User: A tyrosine sits on a strand of this PqqD family protein, between a histidine and a phenylalanine. How do substitutions affect an antibody Fv aimed there?

Target: MVTIDTVLVRTDHCLVSEIDNELVMMDVQSGHYFTLDAIGNNIWNRLEQPVRVGDLCVILEQAYAAPLDVITADVLRLLDSMAGEGLVKVAA

Starting design: VH: QVQLVQSGAEVKKPGASVKVSCKASGYSLTKMQLHWVRQAPGQRLEWMGWIPHPFDVDKYSQKFQGRVTITRDTSASTAYMELSSLRSEDTAVYYCAGNILVGFRSGDMRYWGQGTLVTVSS VL: DIQMTQSPSTLSASVGDRVTITCRASQSISKYLAWYQQKPGKAPKLLIYDASNLVSGVPSRFSGSGSGTEFTLTISSLQPDDFATYYCQQGHNAFRTFGQGTKVEIK

The two are predicted to dock like this:
């Protein structure tokens, strides 16, 4: 389970295309598709390098002017889903 | 309201080719995952392949590799399957089938065309 | 290639019976299994995706379970509309495969 102290990085085996500021992604190994909305696209870009989830949430709070607790709950839910489907992995 | 409407039945001779169309409505073809599946009379469903839009990575069943080509024309909202060097055992109903790309999709086929009967006989 | 094997191939049952159909994969496919219903002359209809998720509008008497290599489709109380052929399909890798089908017939 992903927590605010988890350090995550995106995987590099997905093909990615942007359509209308949203991402369409395909895992090359499984042929599984994933779509990310504009906020998910922002998160995906920030995961190019390892990032602590708590730090990511603070950045997103500033970017979207939303309460930190709401941002954190939504980000943790999304990142748990992405980890479960192999889109992100734990880094050091 | 997603609908997939296929071209009509065809009769072909051995050695010919057939091209079946599948027109999507109610959703953008660019945001759909489509596959081609056939069913010979009395037989099981048989997956033929797909081209994963928007990516240029064709995946075809080994059985059909070299004889099948799957394409799409997004301006016409239409996908195509062409099967060449037809044999009598290619007589089957051909389906386009797939799902809209919302969230995660592992390749389940929620929407199906009505099917196109292709008969190969001399 | 991931081979999908259904059992039984044919099943005779009466209205009201509990029906269970098994699908076995030649290797682990995690949860990525779909179940379809097909009636003569009609396209298949998706019932269940990712092993256990019921498609909206499908009657709740249908349920799916399993993971890894063994999966089941259960009809808790068979209705006249349920006499059909059922197929499983794996979505684990980019090359989808279907089971051979299970025909559910009236006894």
């Amino acid at each position: 389970m992903v927590t605010i102290d988890t350090v995550l990085v995106r995987t590099d085996h997905c093909l990615v295309s942007e359509i209308d500021n949203e991402l369409v992604m395909m895992d090359v190994q499984s042929g599984h598709y994933f779509t990310l909305d504009a906020i998910g696209n922002n998160i995906w870009n920030r995961l190019e390098q390892p990032v602590r989830v708590g730090d990511l949430c603070v950045i997103l709070e500033q970017a979207y002017a939303a309460p930190l607790d709401v941002i954190t709950a939504d980000v943790l839910r999304l990142l748990d889903s992405m980890a479960g489907e192999g889109l992100v992995k734990v880094a050091a | 309201q997603v609908q997939l409407v296929q071209s009509g039945a065809e009769v072909k001779k051995p050695g010919a080719s057939v091209k079946v169309s599948c027109k999507a409505s109610g959703y953008s073809l660019t945001k759909m995952q489509l596959h081609w599946v056939r069913q010979a009379p009395g037989q099981r469903l048989e997956w033929m392949g797909w081209i994963p839009h928007p990516f240029d990575v064709d995946k075809y069943s080994q059985k059909f590799q070299g004889r099948v080509t799957i394409t799409r024309d997004t301006s016409a909202s239409t996908a195509y399957m062409e099967l060449s060097s037809l044999r009598s055992e290619d007589t089957a109903v051909y389906y386009c089938a797939g799902n809209i790309l919302v969230g995660f999709r592992s390749g389940d086929m929620r929407y199906w065309g009505q099917g196109t009967l292709v008969t190969v006989s001399s | 290639d991931i081979q999908m094997t259904q059992s039984p191939s044919t099943l005779s049952a009466s209205v009201g019976d509990r029906v269970t159909i098994t699908c076995r994969a030649s290797q682990s496919i995690s949860k990525y299994l779909a179940w379809y219903q097909q009636k003569p002359g009609k396209a298949p209809k998706l019932l269940i995706y990712d092993a256990s998720n019921l498609v909206s509008g499908v009657p709740s008497r249908f349920s799916g379970s399993g993971s890894g290599t063994e999966f089941t489709l259960t009809i808790s109380s068979l209705q006249p509309d349920d006499f059909a052929t059922y197929y499983c399909q794996q979505g684990h890798n980019a090359f989808r495969t279907f089971g051979q089908g299970t025909k559910v017939e009236i006894k």

Model: The structures and outcomes here are model predictions, plausible but never measured. Numbering runs sequentially along each chain, without an antibody numbering scheme.

User: How does heavy-chain Gly103Ser with light-chain Tyr32Phe/Ala94Pro affect the favourability of binding?

Model: Predicted favourability drops sharply, with no reliable pose. Originally these positions hydrogen-bond to target Thr35, Glu85 and Ser30, respectively. Phenylalanine lacks tyrosine's hydroxyl and proline lacks a backbone NH, so bonds may be lost.

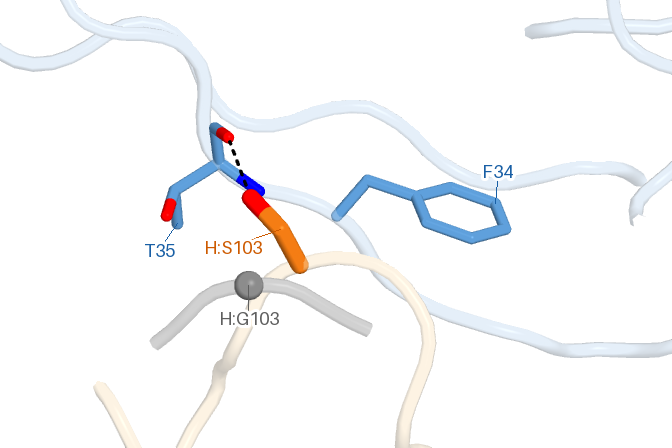
Heavy-chain Gly103Ser near target Phe34 and Thr35, with the old side chain gray, the new orange and target residues blue. The close-ups each come from a single predicted structure, whose polar contacts are dashed; only those that persist from model to model count as bonds in the text.

User: What is the expected effect of heavy-chain Gln33Trp/Phe104Arg?

Model: It is expected to diminish binding. Tryptophan adds target Met26, and arginine trades packing on target His32 for a salt bridge to Glu85. However, heavy-chain Trp50, Pro52 and His53 lose target Tyr33, perhaps outweighing those gains.

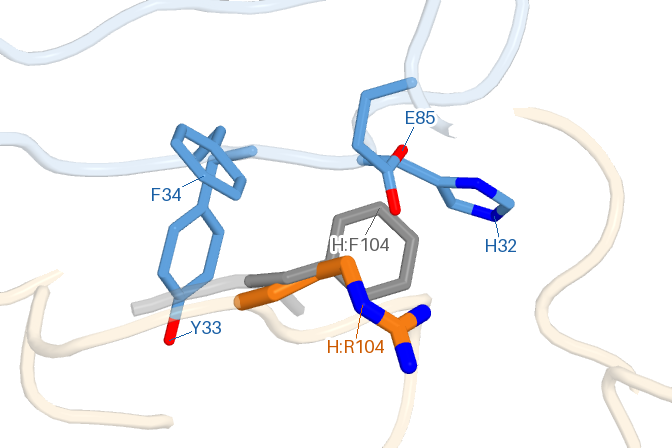
Heavy-chain Phe104Arg beside target His32, Phe34 and Glu85.

User: Is heavy-chain Lys31His/Gly103Leu with light-chain Gly91Thr an upgrade or a downgrade?

Model: A large predicted downgrade, without a dependable pose. The lysine's salt bridge to target Asp20 is at risk, and larger residues may crowd the glycines' backbone bonds to target Thr35 and His32.

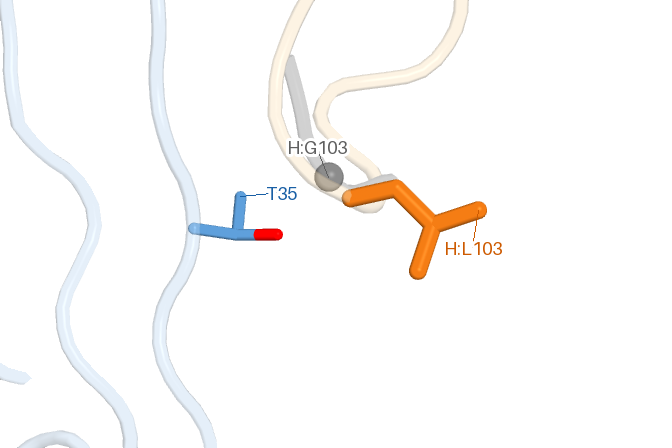
Heavy-chain Gly103Leu, overlaid on the earlier pose, beside target Thr35.

User: How does favourability respond to heavy-chain Phe55Trp/Gly103Pro/Phe104Gly?

Model: It goes down in the model, and the pose is uncertain. Tryptophan may overfill the CDR-H2 phenylalanine's place against target Leu15–Ser17 and Val24–Met26. Meanwhile, CDR-H3 loses a backbone NH and the ring lying on target Phe34.

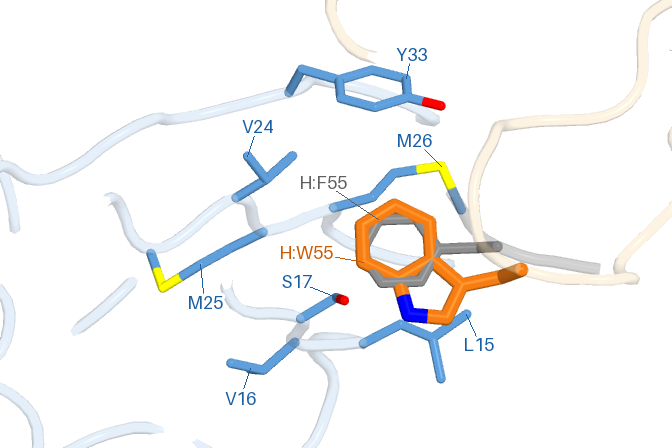
Heavy-chain Phe55Trp against target Leu15–Ser17 and Val24–Met26.

User: What should heavy-chain Phe55Arg with light-chain Tyr32His do?

Model: It is expected to diminish binding greatly, and no trustworthy pose emerges. Arginine brings charge to a largely nonpolar patch, while histidine may not reach target Glu85 as tyrosine does.

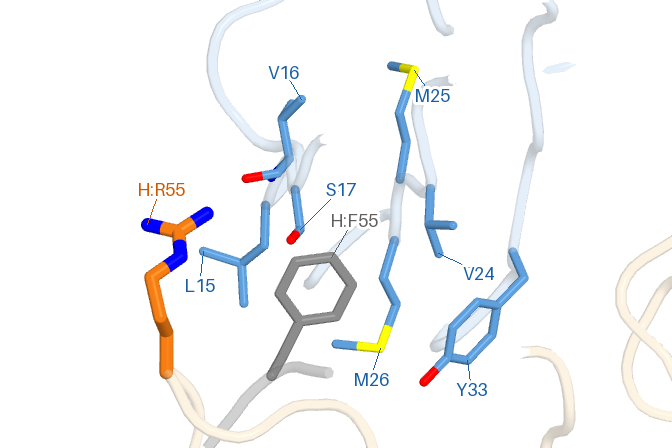
Heavy-chain Phe55Arg, overlaid on the earlier pose, near target Leu15, Val24 and Met26.

User: Where does heavy-chain Leu101Phe/Phe104Pro with light-chain Gly91Arg rank?

Model: It is a large predicted downgrade, with the pose unresolved. Plausibly, phenylalanine crowds target Tyr33 where leucine fits, proline cannot cover target Phe34, or arginine cannot fit beside target His32.

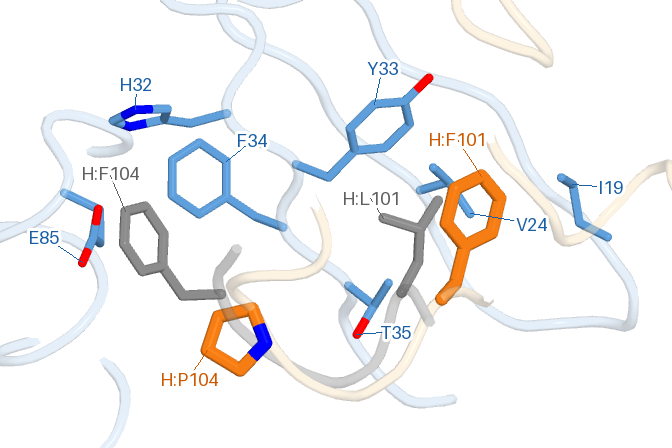
Heavy-chain Leu101Phe/Phe104Pro near target Tyr33, Phe34 and Glu85.

User: How is favourability affected by heavy-chain Gln33Leu/Asn99Asp with light-chain Gly91Ser?

Model: Predicted favourability goes up, making this the best design so far. Leucine keeps glutamine's packing on target Tyr33, aspartate makes no lasting contact, and serine adds a side-chain hydrogen bond to target His32. Heavy-chain Phe104 leaves that histidine and reaches target Leu36 and Leu78. No single substitution can take the credit.

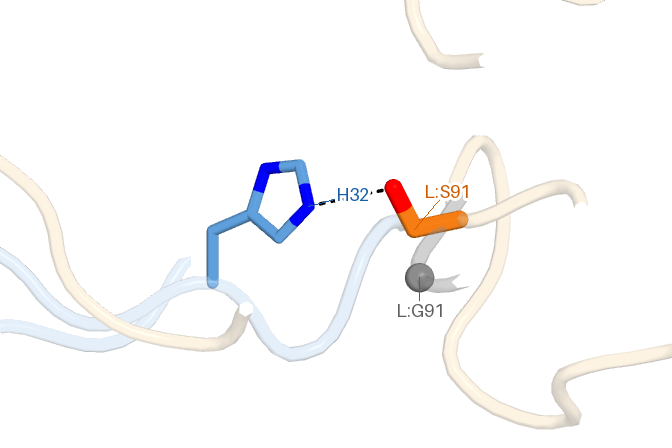
Light-chain Gly91Ser beside target His32.

User: What is expected from heavy-chain Lys31Leu/Pro52Phe?

Model: It is expected to enhance binding and becomes the best design so far. Lysine by now only grazes target Asp20, whereas leucine rests on target Val24 and bonds to Tyr33 through its backbone. Phenylalanine replaces proline's backbone bond with packing across target Val24, Met26 and Tyr33. Covering this nonpolar surface probably helps.

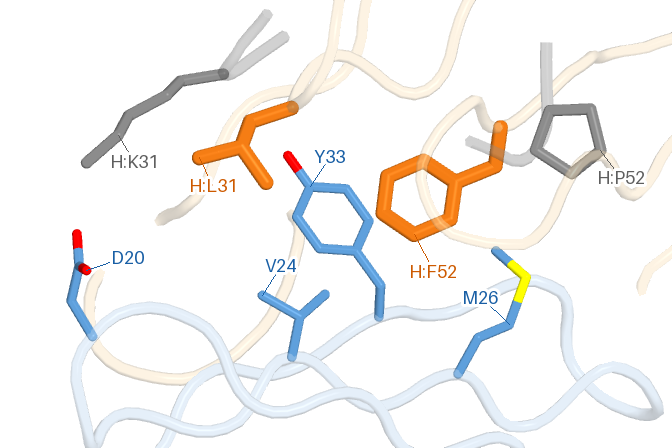
Heavy-chain Lys31Leu/Pro52Phe near target Asp20, Val24, Met26 and Tyr33.

User: Is heavy-chain Leu33Trp/Phe55Tyr with light-chain Arg96Thr a step up or down?

Model: A large predicted step down, with no credible pose. Tryptophan adds bulk at target Tyr33, tyrosine may bury a hydroxyl near target Met25, and threonine probably cannot match arginine's bonds to the target Ser30–Gly31 backbone.

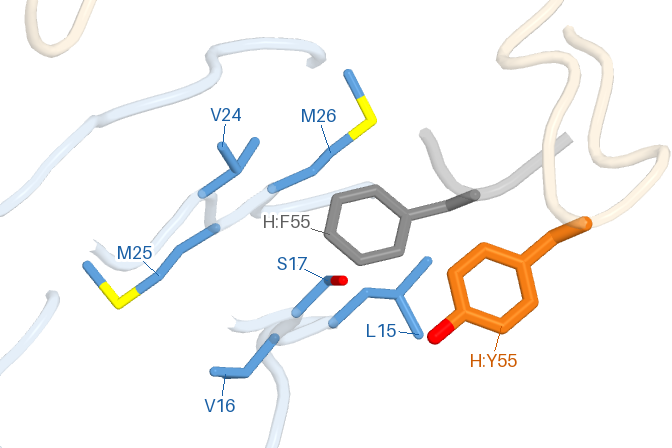
Heavy-chain Phe55Tyr, overlaid on the earlier pose, near target Leu15–Ser17 and Val24–Met26.

User: What happens to favourability with heavy-chain Leu31Phe/Phe52Leu?

Model: It falls steeply in the model. The new phenylalanine lies on target Ile19 instead of Val24, and the new leucine keeps target Met26 and Tyr33 but also misses Val24. Uncovering that valine may be the cost.

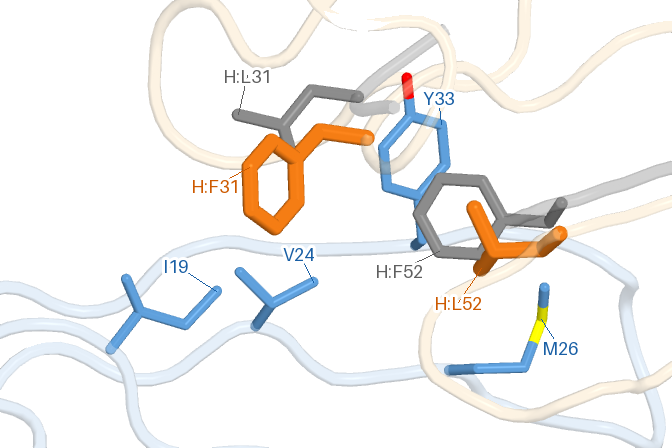
Heavy-chain Leu31Phe/Phe52Leu near target Ile19, Val24, Met26 and Tyr33.

User: What would heavy-chain Phe52Leu with light-chain Ser91Val/Arg96Glu do?

Model: It is expected to diminish binding greatly, leaving the pose in doubt. The ring over target Val24 goes, branched valine may crowd target His32, and glutamate cannot donate arginine's hydrogen bonds.

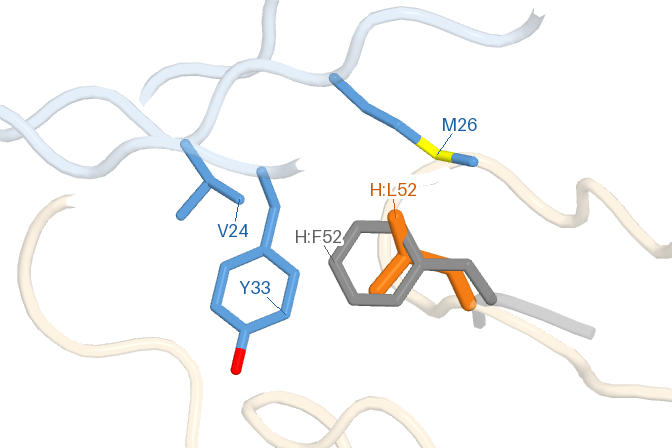
Heavy-chain Phe52Leu beside target Val24, Met26 and Tyr33.

User: How does heavy-chain Lys59Ile/Leu101Ser/Arg105Lys compare with the best design so far?

Model: It is a predicted downgrade. Isoleucine gives up only a glancing touch on target Val28. More likely to matter, serine keeps target Thr35 but loses Tyr33, and lysine packs like arginine without its salt bridge to target Glu85.

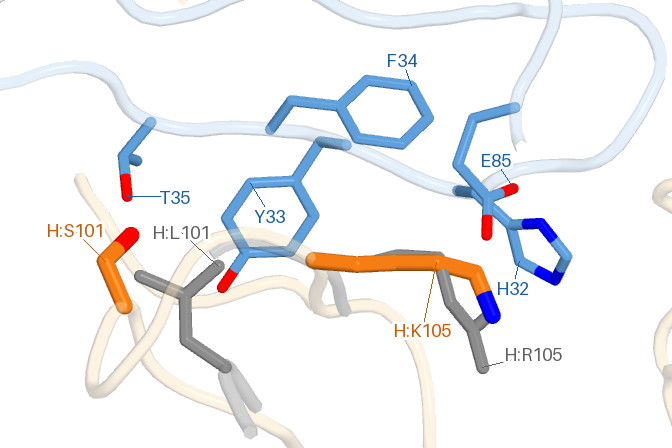
Heavy-chain Leu101Ser/Arg105Lys near target Tyr33, Thr35 and Glu85.

User: Which way does heavy-chain Ile100Leu/Ser106Phe move favourability?

Model: Down, by prediction. Leucine, like isoleucine, just brushes target Tyr33. Phenylalanine lies on target Tyr33 and Phe34 but forfeits serine's hydrogen bonds to the Tyr33 backbone, suggesting that packing does not replace them.

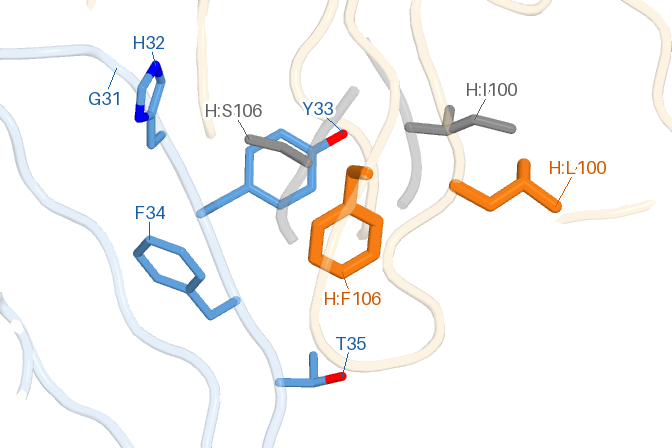
Heavy-chain Ile100Leu/Ser106Phe near target Tyr33 and Phe34.

User: What effect is expected from heavy-chain Phe55Asn/Asp99Asn?

Model: It is expected to diminish binding greatly. Of the phenylalanine's broad patch, asparagine retains only target Leu15. That seems the likelier cause, since heavy-chain position 99 hardly meets the target either way.

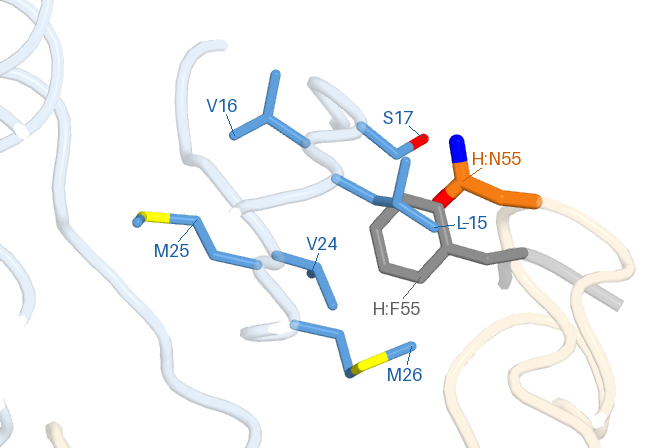
Heavy-chain Phe55Asn against target Leu15–Ser17 and Val24–Met26.

User: Is heavy-chain Leu33Met/Phe55Asn an upgrade or a downgrade?

Model: A large predicted downgrade. Methionine adds target Met26 and Gly31, and asparagine hydrogen-bonds to target Ser17, but these apparently cannot make up for the ring's lost packing.

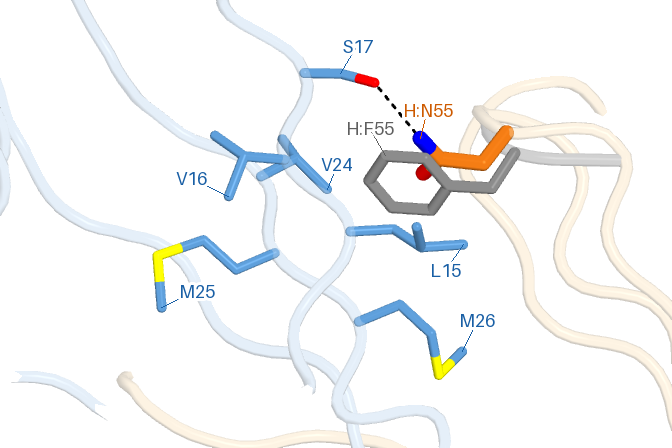
Heavy-chain Phe55Asn near target Leu15, Ser17 and Met26.

User: How does light-chain Asn93Thr/Arg96His affect favourability?

Model: It rises in the model, and this becomes the best design so far. Threonine only skims target Ser30, and histidine drops arginine's bonds to the target Ser30–Gly31 backbone, so local contacts do not explain the gain. Resettling elsewhere may contribute: heavy-chain Val57 reaches target Met26, Ile100 bonds to target Tyr33, and Leu101 takes over target Val24 from heavy-chain Leu31.

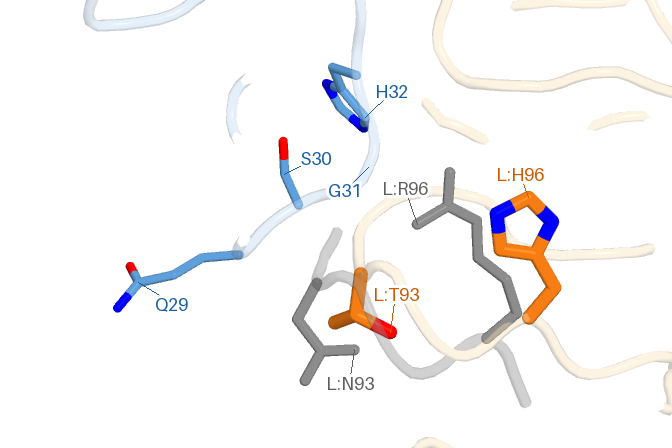
Light-chain Asn93Thr/Arg96His near target Gln29, Ser30 and Gly31.

User: What should heavy-chain Val57Thr with light-chain His96Arg do?

Model: It is expected to diminish binding greatly. Arginine regains its backbone bonds, but polar threonine loosens valine's hold on target Met26, and heavy-chain Leu101 leaves target Val24. Weaker nonpolar packing may be responsible.

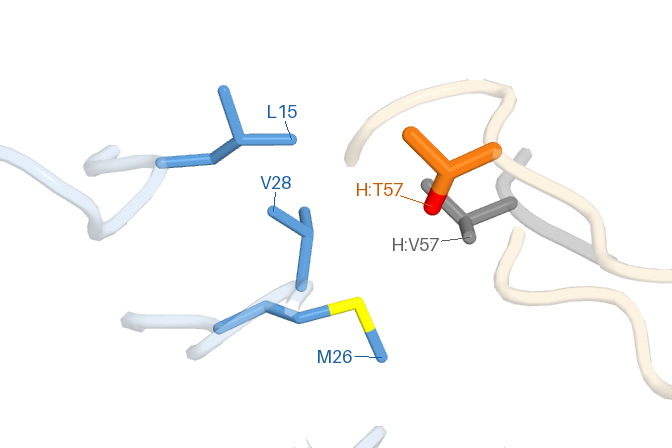
Heavy-chain Val57Thr near target Leu15, Met26 and Val28.

User: Which design is best overall?

Model: The one carrying heavy-chain Lys31Leu/Gln33Leu/Pro52Phe/Asn99Asp and light-chain Gly91Ser/Asn93Thr/Arg96His. It is predicted to bind far better than the start, with a confidently modelled interface.

Final design: VH: QVQLVQSGAEVKKPGASVKVSCKASGYSLTLMLLHWVRQAPGQRLEWMGWIFHPFDVDKYSQKFQGRVTITRDTSASTAYMELSSLRSEDTAVYYCAGDILVGFRSGDMRYWGQGTLVTVSS VL: DIQMTQSPSTLSASVGDRVTITCRASQSISKYLAWYQQKPGKAPKLLIYDASNLVSGVPSRFSGSGSGTEFTLTISSLQPDDFATYYCQQSHTAFHTFGQGTKVEIK

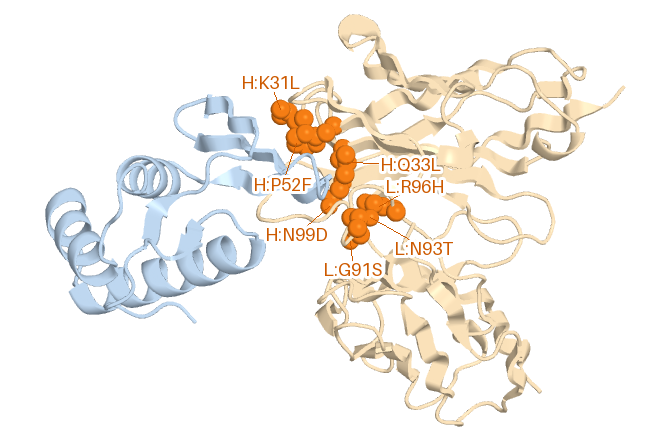
The final complex, with the target pale blue, the binder pale orange and side chains differing from the start as orange spheres.

User: What does this target want from a binder?

Model: The predictions favor nonpolar cover for its strands: phenylalanines at heavy-chain 52 and 55, leucines at 33 and 101, and valine at 57, spread over target Leu15, Val24, Met26 and Tyr33. Heavy-chain Phe104 covers target Phe34, Leu36 and Met82.

They also favor backbone hydrogen bonds, from heavy-chain Gly103 to target Thr35, heavy-chain Arg105 to target Tyr33, light-chain Ser91 to target His32, and light-chain Ala94 to target Ser30. Light-chain Tyr32 supplies a hydroxyl for target Glu85.

They disfavor replacing heavy-chain Phe55, Gly103 or Phe104, shrinking Phe52 to leucine, or putting anything bulkier than serine at light-chain 91. Because substitutions always come in groups here, each preference is an inference.